# An antibody Fv against a YCII-related protein

The target is a YCII-related domain-containing protein, possibly just one domain of it. The site is a patch of helices and adjoining loops.

Target sequence: MATFLVGLRRSGPEWDPSRPMEEQSDWSAHASFMDELVDAGFVVLGGPLADEHRVVHVVEAQSEEAVRATYARDPWSESHLLVDTIHPWTIRLDGRRRA

Starting Fv: VH: EVQLVESGGGLVQPGGSLRLSCAASGFTFSTYWMSWVRQAPGKGLEWVATISNLGSQTYYLDSVKGRFTISRDSSKNTLYLQMNSLRAEDTAVYYCAPEKLGYFAYWGQGTLVTVSS VL: DIQMTQSPSSLSASVGDRVTITCKASQNINAFLAWYQQKPGKAPKTLIYLASNLATGVPSRFSGSGSGTDFTLTISSLQPEDFATYFCLQSSKGLFTFGQGTKVEIK

Predicted structure:
């Protein structure tokens, strides 16, 4: 089990930059998929950067191959939200788990 | 209201071919990865093949690679399995199922394929 | 390849019994595990998804637990309609593997 820093971009052929995320085509299917990634313990943290174009996820998975295979299942994976980078990552500081 | 109706099963001799179809309704077909799962009489469940939502990626059980071809037609909301060079061990009920993360949420009733001399 | 070892292969139980079925994965699969119930001549029915989430319409006597490699399905008080075969399913890495099944029979 390893931690990965995953970079994604809202830039697929179906992404409409004039509409908010929740008004994009297939939003409900995508949102359900993302909620399930959190429920599976795969996505630990995730969200867009301030530019609203780039998205970052902290992911726990067995390998980079598992990360790519999982994101490939996103209804948006070829159309709206494309995986850009996957970096193995060591958490040295974790301020949210101090208790 | 989700409906999955498999068809095209039947009796075929070893070495023969069949094409299975699965008509889907009640969900947005074009957003789902689709799979075929089979069950030999009196046996457990076995995943057979998967196709991505846009059709760009396909995956197969090793024993069917080169013999079976999964495909889809989103304009008809239909999943296909072309089965060639059929063997006795391919005898099973074949189910069509859309994938959610981690499971098959809905299943059709299945179509029986019998491979026998 | 991820292999799933389901146990026991069969069990006999009485109405009201607590029943426990286990699945073990050959490698860590996070919580990418589902449980299915199947009655003769019928398609499988989803009981539990993502290890512990109860599917819509499934009675609360069913529960799932575990993560990583070891997973458990529990029926807290067995009912007459629960005599069936149960399967686990793993879905890590984009491929699916079913457990061998557990037949639950009336004692």
């Amino acid at each position: 089990m390893a931690t990965f820093l995953v970079g994604l971009r809202r830039s697929g052929p179906e992404w409409d930059p004039s509409r908010p995320m929740e008004e994009q085509s297939d939003w409900s299917a995508h949102a359900s998929f993302m909620d399930e990634l959190v429920d599976a313990g795969f996505v630990v943290l995730g969200g867009p950067l301030a530019d609203e174009h780039r998205v970052v996820h902290v992911v726990e998975a067995q390998s980079e191959e598992a990360v790519r295979a999982t994101y490939a299942r996103d209804p948006w994976s070829e159309s709206h939200l494309l995986v850009d980078t996957i970096h193995p990552w060591t958490i040295r500081l974790d301020g949210r788990r101090r208790a | 209201e989700v409906q999955l109706v498999e068809s095209g099963g039947g009796l075929v001799q070893p070495g023969g071919s069949l094409r299975l179809s699965c008509a889907a309704s009640g969900f947005t077909f074009s957003t789902y990865w689709m799979s075929w799962v089979r069950q030999a009489p009196g046996k457990g469940l076995e995943w057979v093949a998967t196709i991505s939502n846009l059709g760009s990626q396909t995956y197969y059980l090793d024993s069917v690679k080169g013999r079976f071809t999964i495909s889809r037609d989103s304009s008809k909301n239909t999943l296909y399995l072309q089965m060639n060079s059929l063997r006795a061990e391919d005898t099973a009920v074949y189910y069509c199922a859309p994938e959610k993360l981690g499971y098959f949420a809905y299943w059709g009733q299945g179509t029986l394929v019998t491979v026998s001399s | 390849d991820i292999q799933m070892t389901q146990s026991p292969s069969s069990l006999s139980a009485s109405v009201g019994d607590r029943v426990t079925i286990t699945c073990k994965a050959s490698q860590n699969i996070n919580a990418f595990l589902a449980w299915y119930q199947q009655k003769p001549g019928k398609a499988p029915k989803t009981l539990i998804y993502l290890a512990s989430n109860l599917a819509t319409g499934v009675p609360s006597r069913f529960s799932g637990s575990g993560s990583g490699t070891d997973f458990t399905l529990t029926i807290s008080s067995l009912q007459p309609e629960d005599f069936a075969t149960y399967f686990c399913l793993q879905s890590s890495k984009g491929l699916f593997t079913f457990g061998q099944g557990t037949k639950v029979e009336i004692k």

Structures and binding effects here are all inferred by computation, not observed. Numbering is sequential along each chain rather than by an antibody scheme. Each step mutates the best design so far and is compared with it.

## The CDR1 and CDR3 loops

Step 1 changes light-chain N to L at position 30 and G to K at 94. N30 hydrogen-bonds to the backbone of target E60, while G94 grazes target A69 and R73. If the binder takes on both, its engagement will likely be severely impaired. No reliable pose emerges. Leucine cannot make that side-chain bond, and lysine may repel R73.

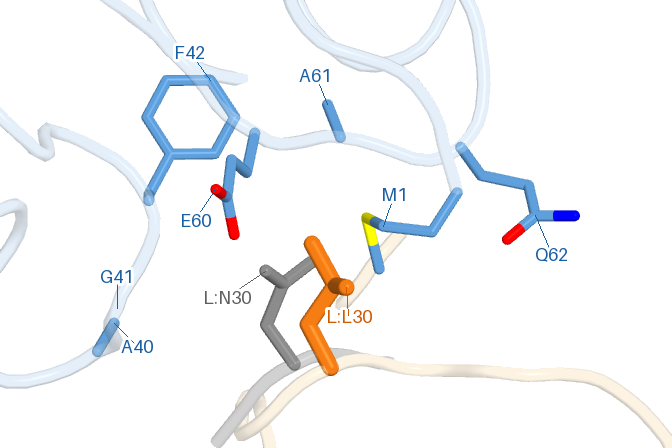
Light-chain N30L overlaid on the earlier pose near target G41 and E60, with the old side chain gray, the new orange and target residues blue. Each close-up shows one of several predicted models, with close polar atoms joined by dashes; some don't hold up in repeat predictions, and the text doesn't count them.

Step 2 changes heavy-chain T to N at position 31 and W to Y at 33. T31 rests on target D26, and W33 on target A72 and R73. Predicted binding shows a large loss, and placement becomes uncertain. The smaller ring may cover R73 less well, though either mutation could be responsible.

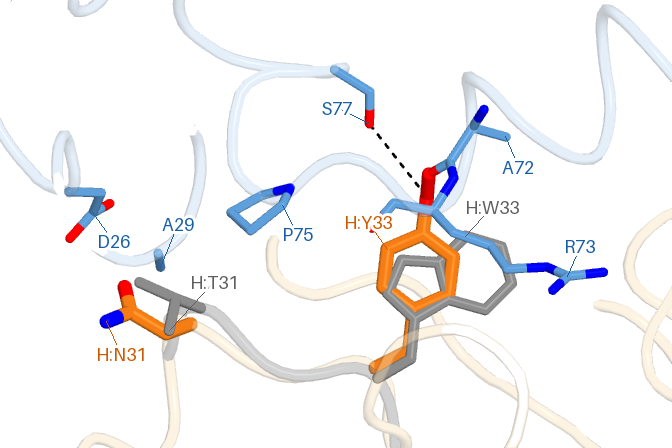
Heavy-chain T31N and W33Y with target D26, A72 and R73.

Step 3 pairs heavy-chain L to K at position 101 with light-chain G to Y at 94, the glycine beside target R73. L101 nestles against target F33, E36 and L37, its backbone hydrogen-bonding to E36. Once these are made, the modelled interaction is badly undermined, leaving no dependable pose. Lysine may bury charge in a greasy patch, and tyrosine may not fit.

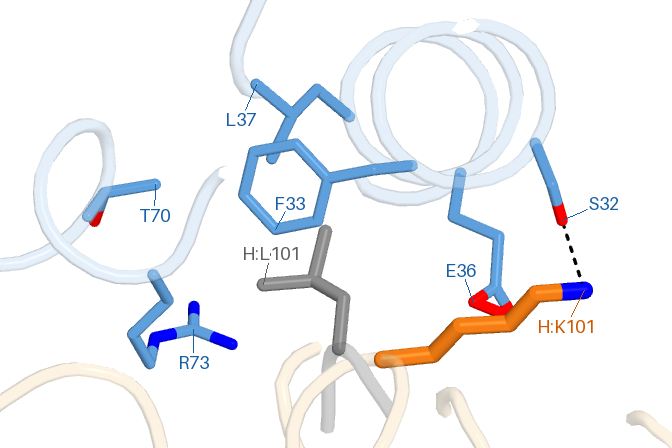
Heavy-chain L101K with target F33, E36 and L37.

Step 4 changes light-chain L to I at position 95, which only brushes target R73. With this mutation, we expect steady binding. Isoleucine keeps the same faint contact, so branching probably matters little here. The leucine stays.

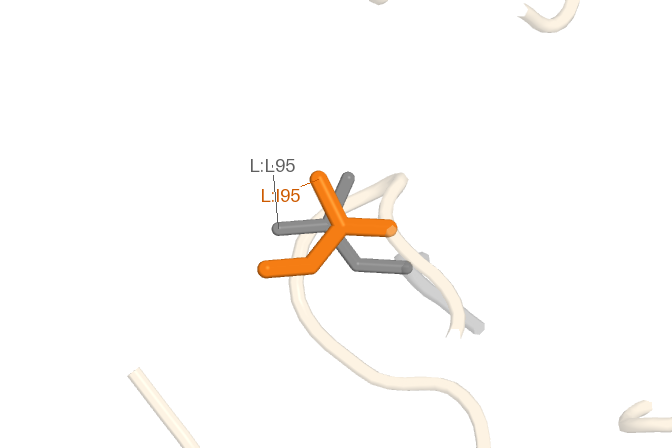
Light-chain L95I, with no target residue close enough to draw.

## The contacts around target E78 and A40

Step 5 changes heavy-chain L to I at position 54 and S to D at 56. L54 leans on target E78, and S56 hydrogen-bonds to it. The variant is likely far looser than the best design so far, and its orientation is unresolved. Aspartate plausibly replaces a hydrogen bond with repulsion between acids.

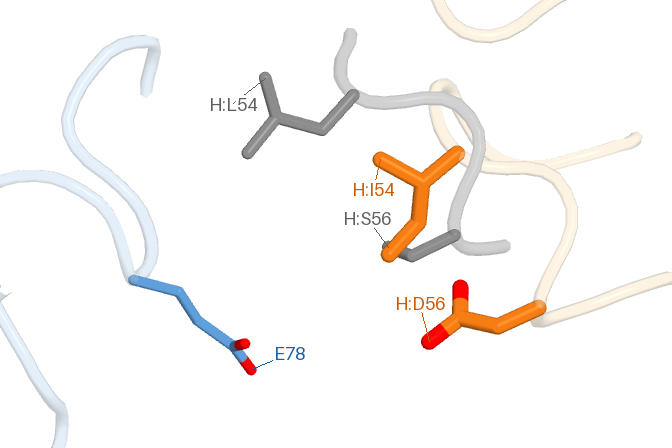
Heavy-chain L54I and S56D with target E78.

Step 6 combines heavy-chain L to F at position 54, against target E78, with light-chain F to Y at 32, which lies on target A40 and F42. This binder is a much weaker predicted hit, without a convincing pose. Tyrosine's hydroxyl may be unwelcome on that nonpolar surface, or the ring at 54 may crowd E78.

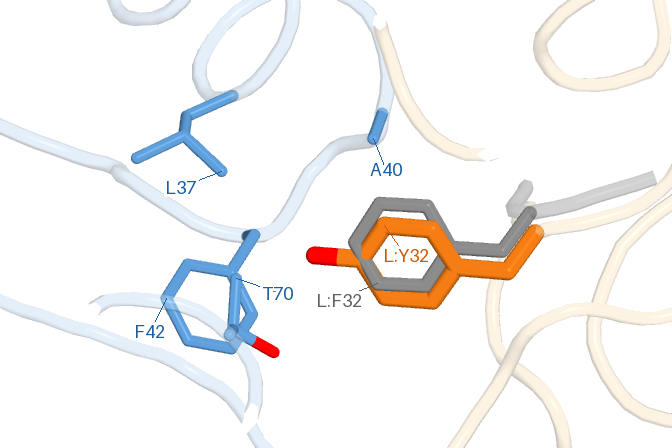
Light-chain F32Y overlaid on the earlier pose near target L37, A40 and F42.

Step 7 changes light-chain L to F at position 50, which sits against target E36. If the binder takes this on, engagement will likely be greatly impaired. No trustworthy pose remains. This lone mutation suggests that a rigid ring fits the helix less well than leucine.

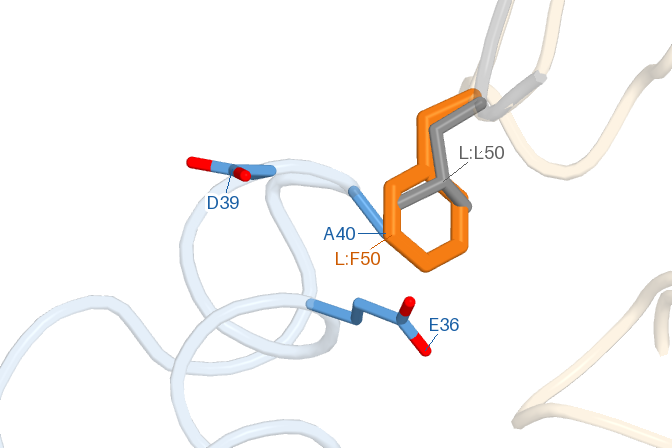
Light-chain L50F overlaid on the earlier pose near target E36, D39 and A40.

## The CDR3 loops and light-chain position 31

Step 8 changes heavy-chain G to A at position 102 and light-chain K to D at 93. G102 has no consistent target contact, while K93 lies against target A66. The computed result is a large gain in binding, and both mutations carry forward. A102 stays clear of the target, D93 skims target A69, and light-chain F32 now reaches target L37. Alanine may steady CDR-H3, or shedding the long, positive lysine may help.

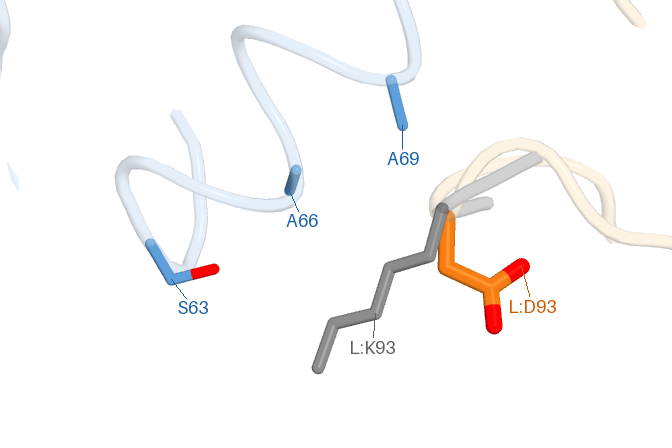
Light-chain K93D with target S63, A66 and A69.

Step 9 changes light-chain A to K at position 31. The alanine packs against target A40 and shares a backbone-to-backbone hydrogen bond with it. Once lysine is in, the predicted interaction is strengthened, and the mutation is kept. The unchanged contacts do not explain this. Attraction to nearby target D39 is possible, though no salt bridge appears.

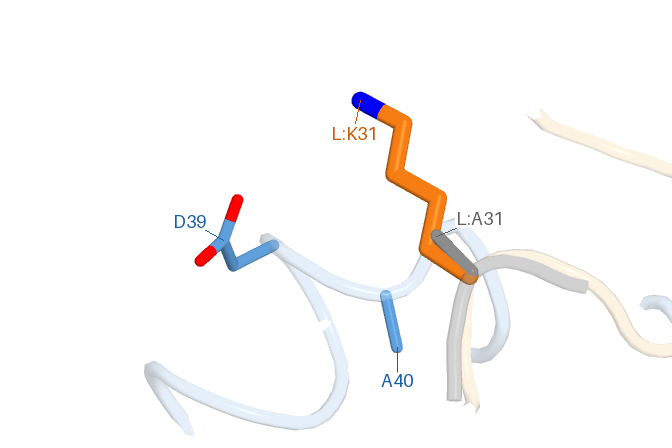
Light-chain A31K with target D39 and A40.

Step 10 changes heavy-chain A to P at position 105, which lacks a lasting target contact, and light-chain D to S at 93, which grazes target A69. We expect binding to hold steady, so neither is kept. P105 remains off the interface, and S93 brushes target A66 and A69. Negative charge at 93 therefore seems unnecessary.

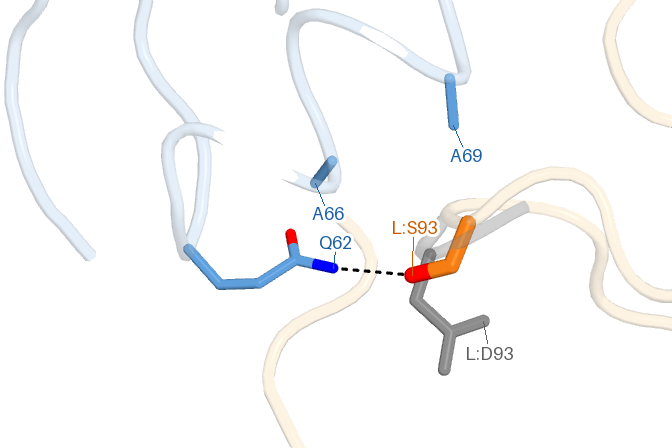
Light-chain D93S with target Q62, A66 and A69.

Step 11 changes heavy-chain L to T at position 101, against target F33, E36 and L37, and light-chain K to Y at 31, against target A40. The variant is likely much looser. T101 hydrogen-bonds to E36 but loses L37, as does light-chain F32, while Y31 retains the A40 contacts. A polar bond may be poor compensation for hydrophobic packing, though tyrosine could also contribute.

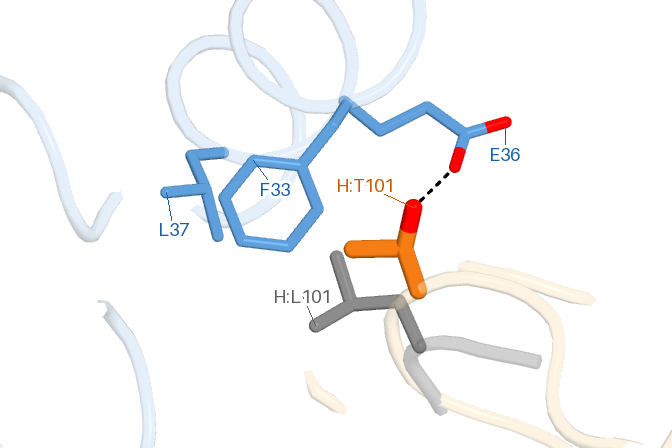
Heavy-chain L101T with target F33, E36 and L37.

## CDR-H2 and the light-chain loops

Step 12 changes heavy-chain N to R at position 53 and Q to I at 57. N53 no longer holds its starting hydrogen bond to the backbone of target P75, and Q57 skims target A72 and E78. This binder is a stronger predicted hit and becomes the best design so far. R53 lightly touches target D74, P75 and S77, and I57 brushes A72. Light-chain S92 gains a hydrogen bond to target Q62, while light-chain N30 loses its bond to target E60. Arginine may suit this acidic loop, but neither mutation is isolated.

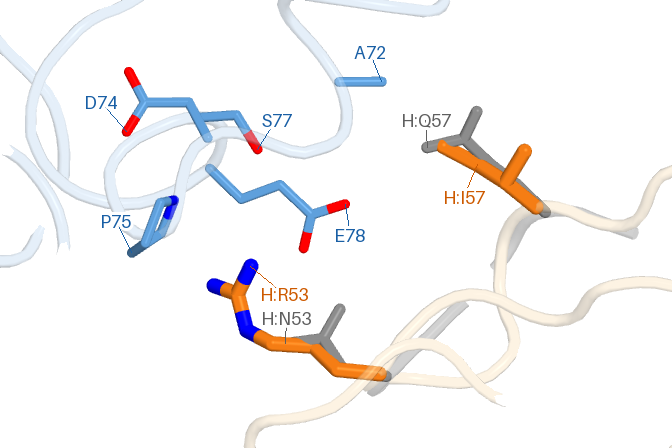
Heavy-chain N53R and Q57I with target A72, D74, P75, S77 and E78.

Step 13 changes light-chain K to Y at position 31, on target A40, and S to K at 92, the partner of target Q62. If the binder takes on both, engagement will likely be sharply impaired. The pose is indeterminate. Lysine may be too long for serine's bond. Y31 also featured in step 11's loss, but again is not alone.

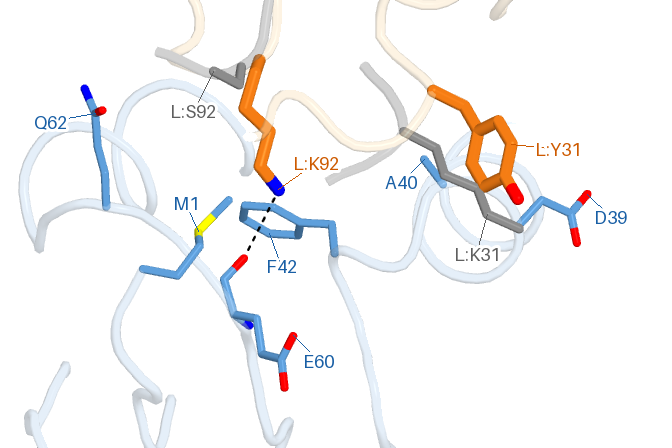
Light-chain K31Y and S92K with target D39, A40 and Q62.

Step 14 changes heavy-chain L to W at position 101, on target F33, E36 and L37, and light-chain L to Y at 50, now on target E36, D39 and A40. Computed binding shows a loss against the best design so far. W101 trades L37 for packing and a backbone hydrogen bond with target R73. Y50 hydrogen-bonds to E36 but leaves D39, and heavy-chain K100 forms a salt bridge with E36. Despite these new bonds, the rings apparently fit less well than the leucines.

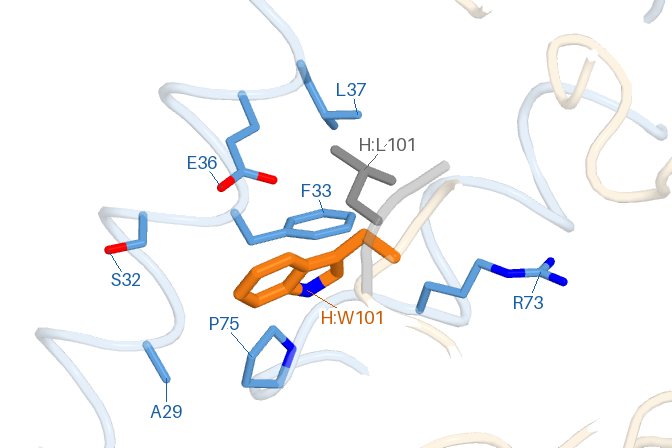
Heavy-chain L101W with target F33, E36, L37 and R73.

## The contacts around target F42, R73, Q62 and E78

Step 15 changes light-chain F to M at position 32, on target A40 and F42, and F to Q at 96, which grazes target R73. Once both are made, the modelled interaction is undermined. Each keeps its neighbours, but light-chain S92 loses its bond to target Q62. Flexible side chains may support the interface less firmly than these rings.

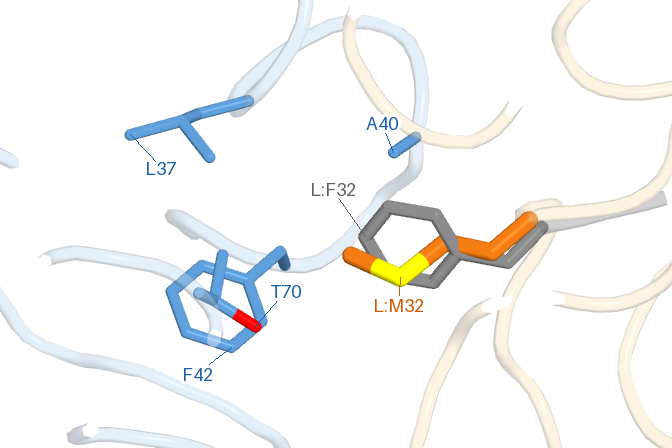
Light-chain F32M with target L37, A40 and F42.

Step 16 changes heavy-chain T to K at position 50 and Y to V at 59. Both originals brush target R73, and Y59 also brushes target A69. With these mutations, we expect looser binding. K50 brings positive charge close to R73, V59 loses contact, and the light chain loses hydrogen bonds to R73 and target Q62. Repulsion is a plausible cause.

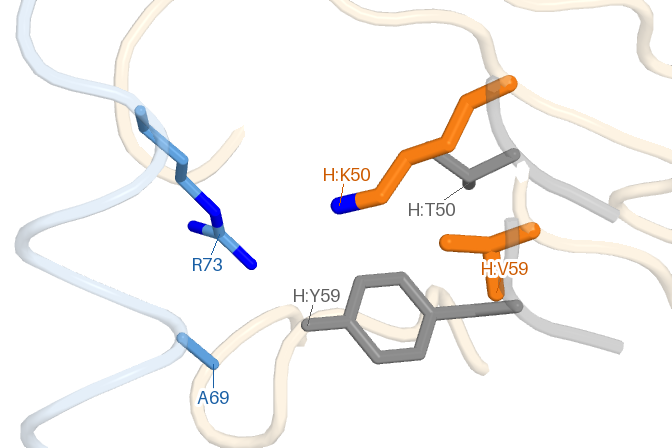
Heavy-chain T50K and Y59V with target A69 and R73.

Step 17 changes light-chain I to L at position 29 and S to N at 92. I29 skims target Q62, and S92 hydrogen-bonds to it. The variant is likely looser. L29 drops out of contact, and N92 merely brushes Q62 and target A66. Light-chain N30 regains its bond to target E60, which apparently cannot offset losing serine's.

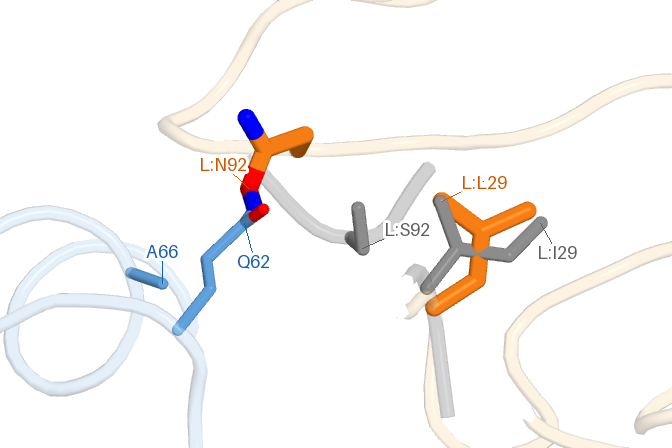
Light-chain I29L and S92N near target Q62 and A66, with the old binder overlaid on the new pose.

Step 18 changes heavy-chain L to G at position 54, now only grazing target E78, and A to P at 105, off the interface. This binder is a comparable predicted hit, and neither mutation is kept. Neither new residue holds a target contact, suggesting that L54 contributes little by now.

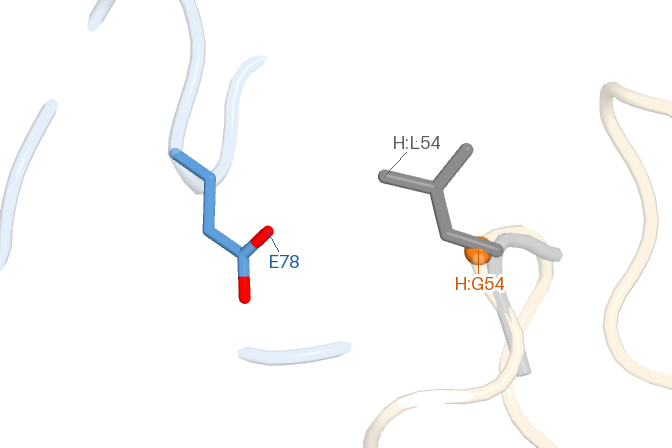
Heavy-chain L54G with target E78.

## The interface as a whole

The best design overall comes from step 12, carrying heavy-chain N53R, Q57I and G102A with light-chain A31K and K93D. It is predicted to bind far better than the start, with a confidently modelled interface.

Final Fv: VH: EVQLVESGGGLVQPGGSLRLSCAASGFTFSTYWMSWVRQAPGKGLEWVATISRLGSITYYLDSVKGRFTISRDSSKNTLYLQMNSLRAEDTAVYYCAPEKLAYFAYWGQGTLVTVSS VL: DIQMTQSPSSLSASVGDRVTITCKASQNINKFLAWYQQKPGKAPKTLIYLASNLATGVPSRFSGSGSGTDFTLTISSLQPEDFATYFCLQSSDGLFTFGQGTKVEIK

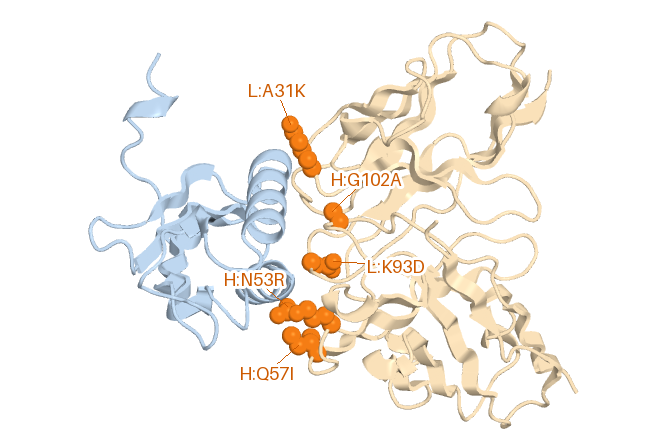
The final complex, with the target pale blue, the binder pale orange and side chains differing from the start as orange spheres.

The predictions favor snug hydrophobic packing on one target helix: heavy-chain L101 on F33, E36 and L37, light-chain L50 on E36, D39 and A40, and light-chain F32 on A40 and neighbouring F42. They favor lysine at light-chain 31, its backbone bonded to target A40. Target R73 is held by heavy-chain W33's ring, a salt bridge from heavy-chain E99 and the backbone of light-chain G94. Small polar residues complete the rim, with light-chain N28 and S92 bonding to target Q62, N30 to target G41, and N53 to target D39.

The favored pairs are heavy-chain R53 with I57, and heavy-chain A102 with a short side chain at light-chain 93. The predictions argue against an aromatic ring at light-chain 50. With less certainty, since these mutations come in pairs, they also discourage replacing heavy-chain L101 or light-chain F32, enlarging light-chain S92 or G94, and placing positive charge beside target R73 or negative charge beside target E78.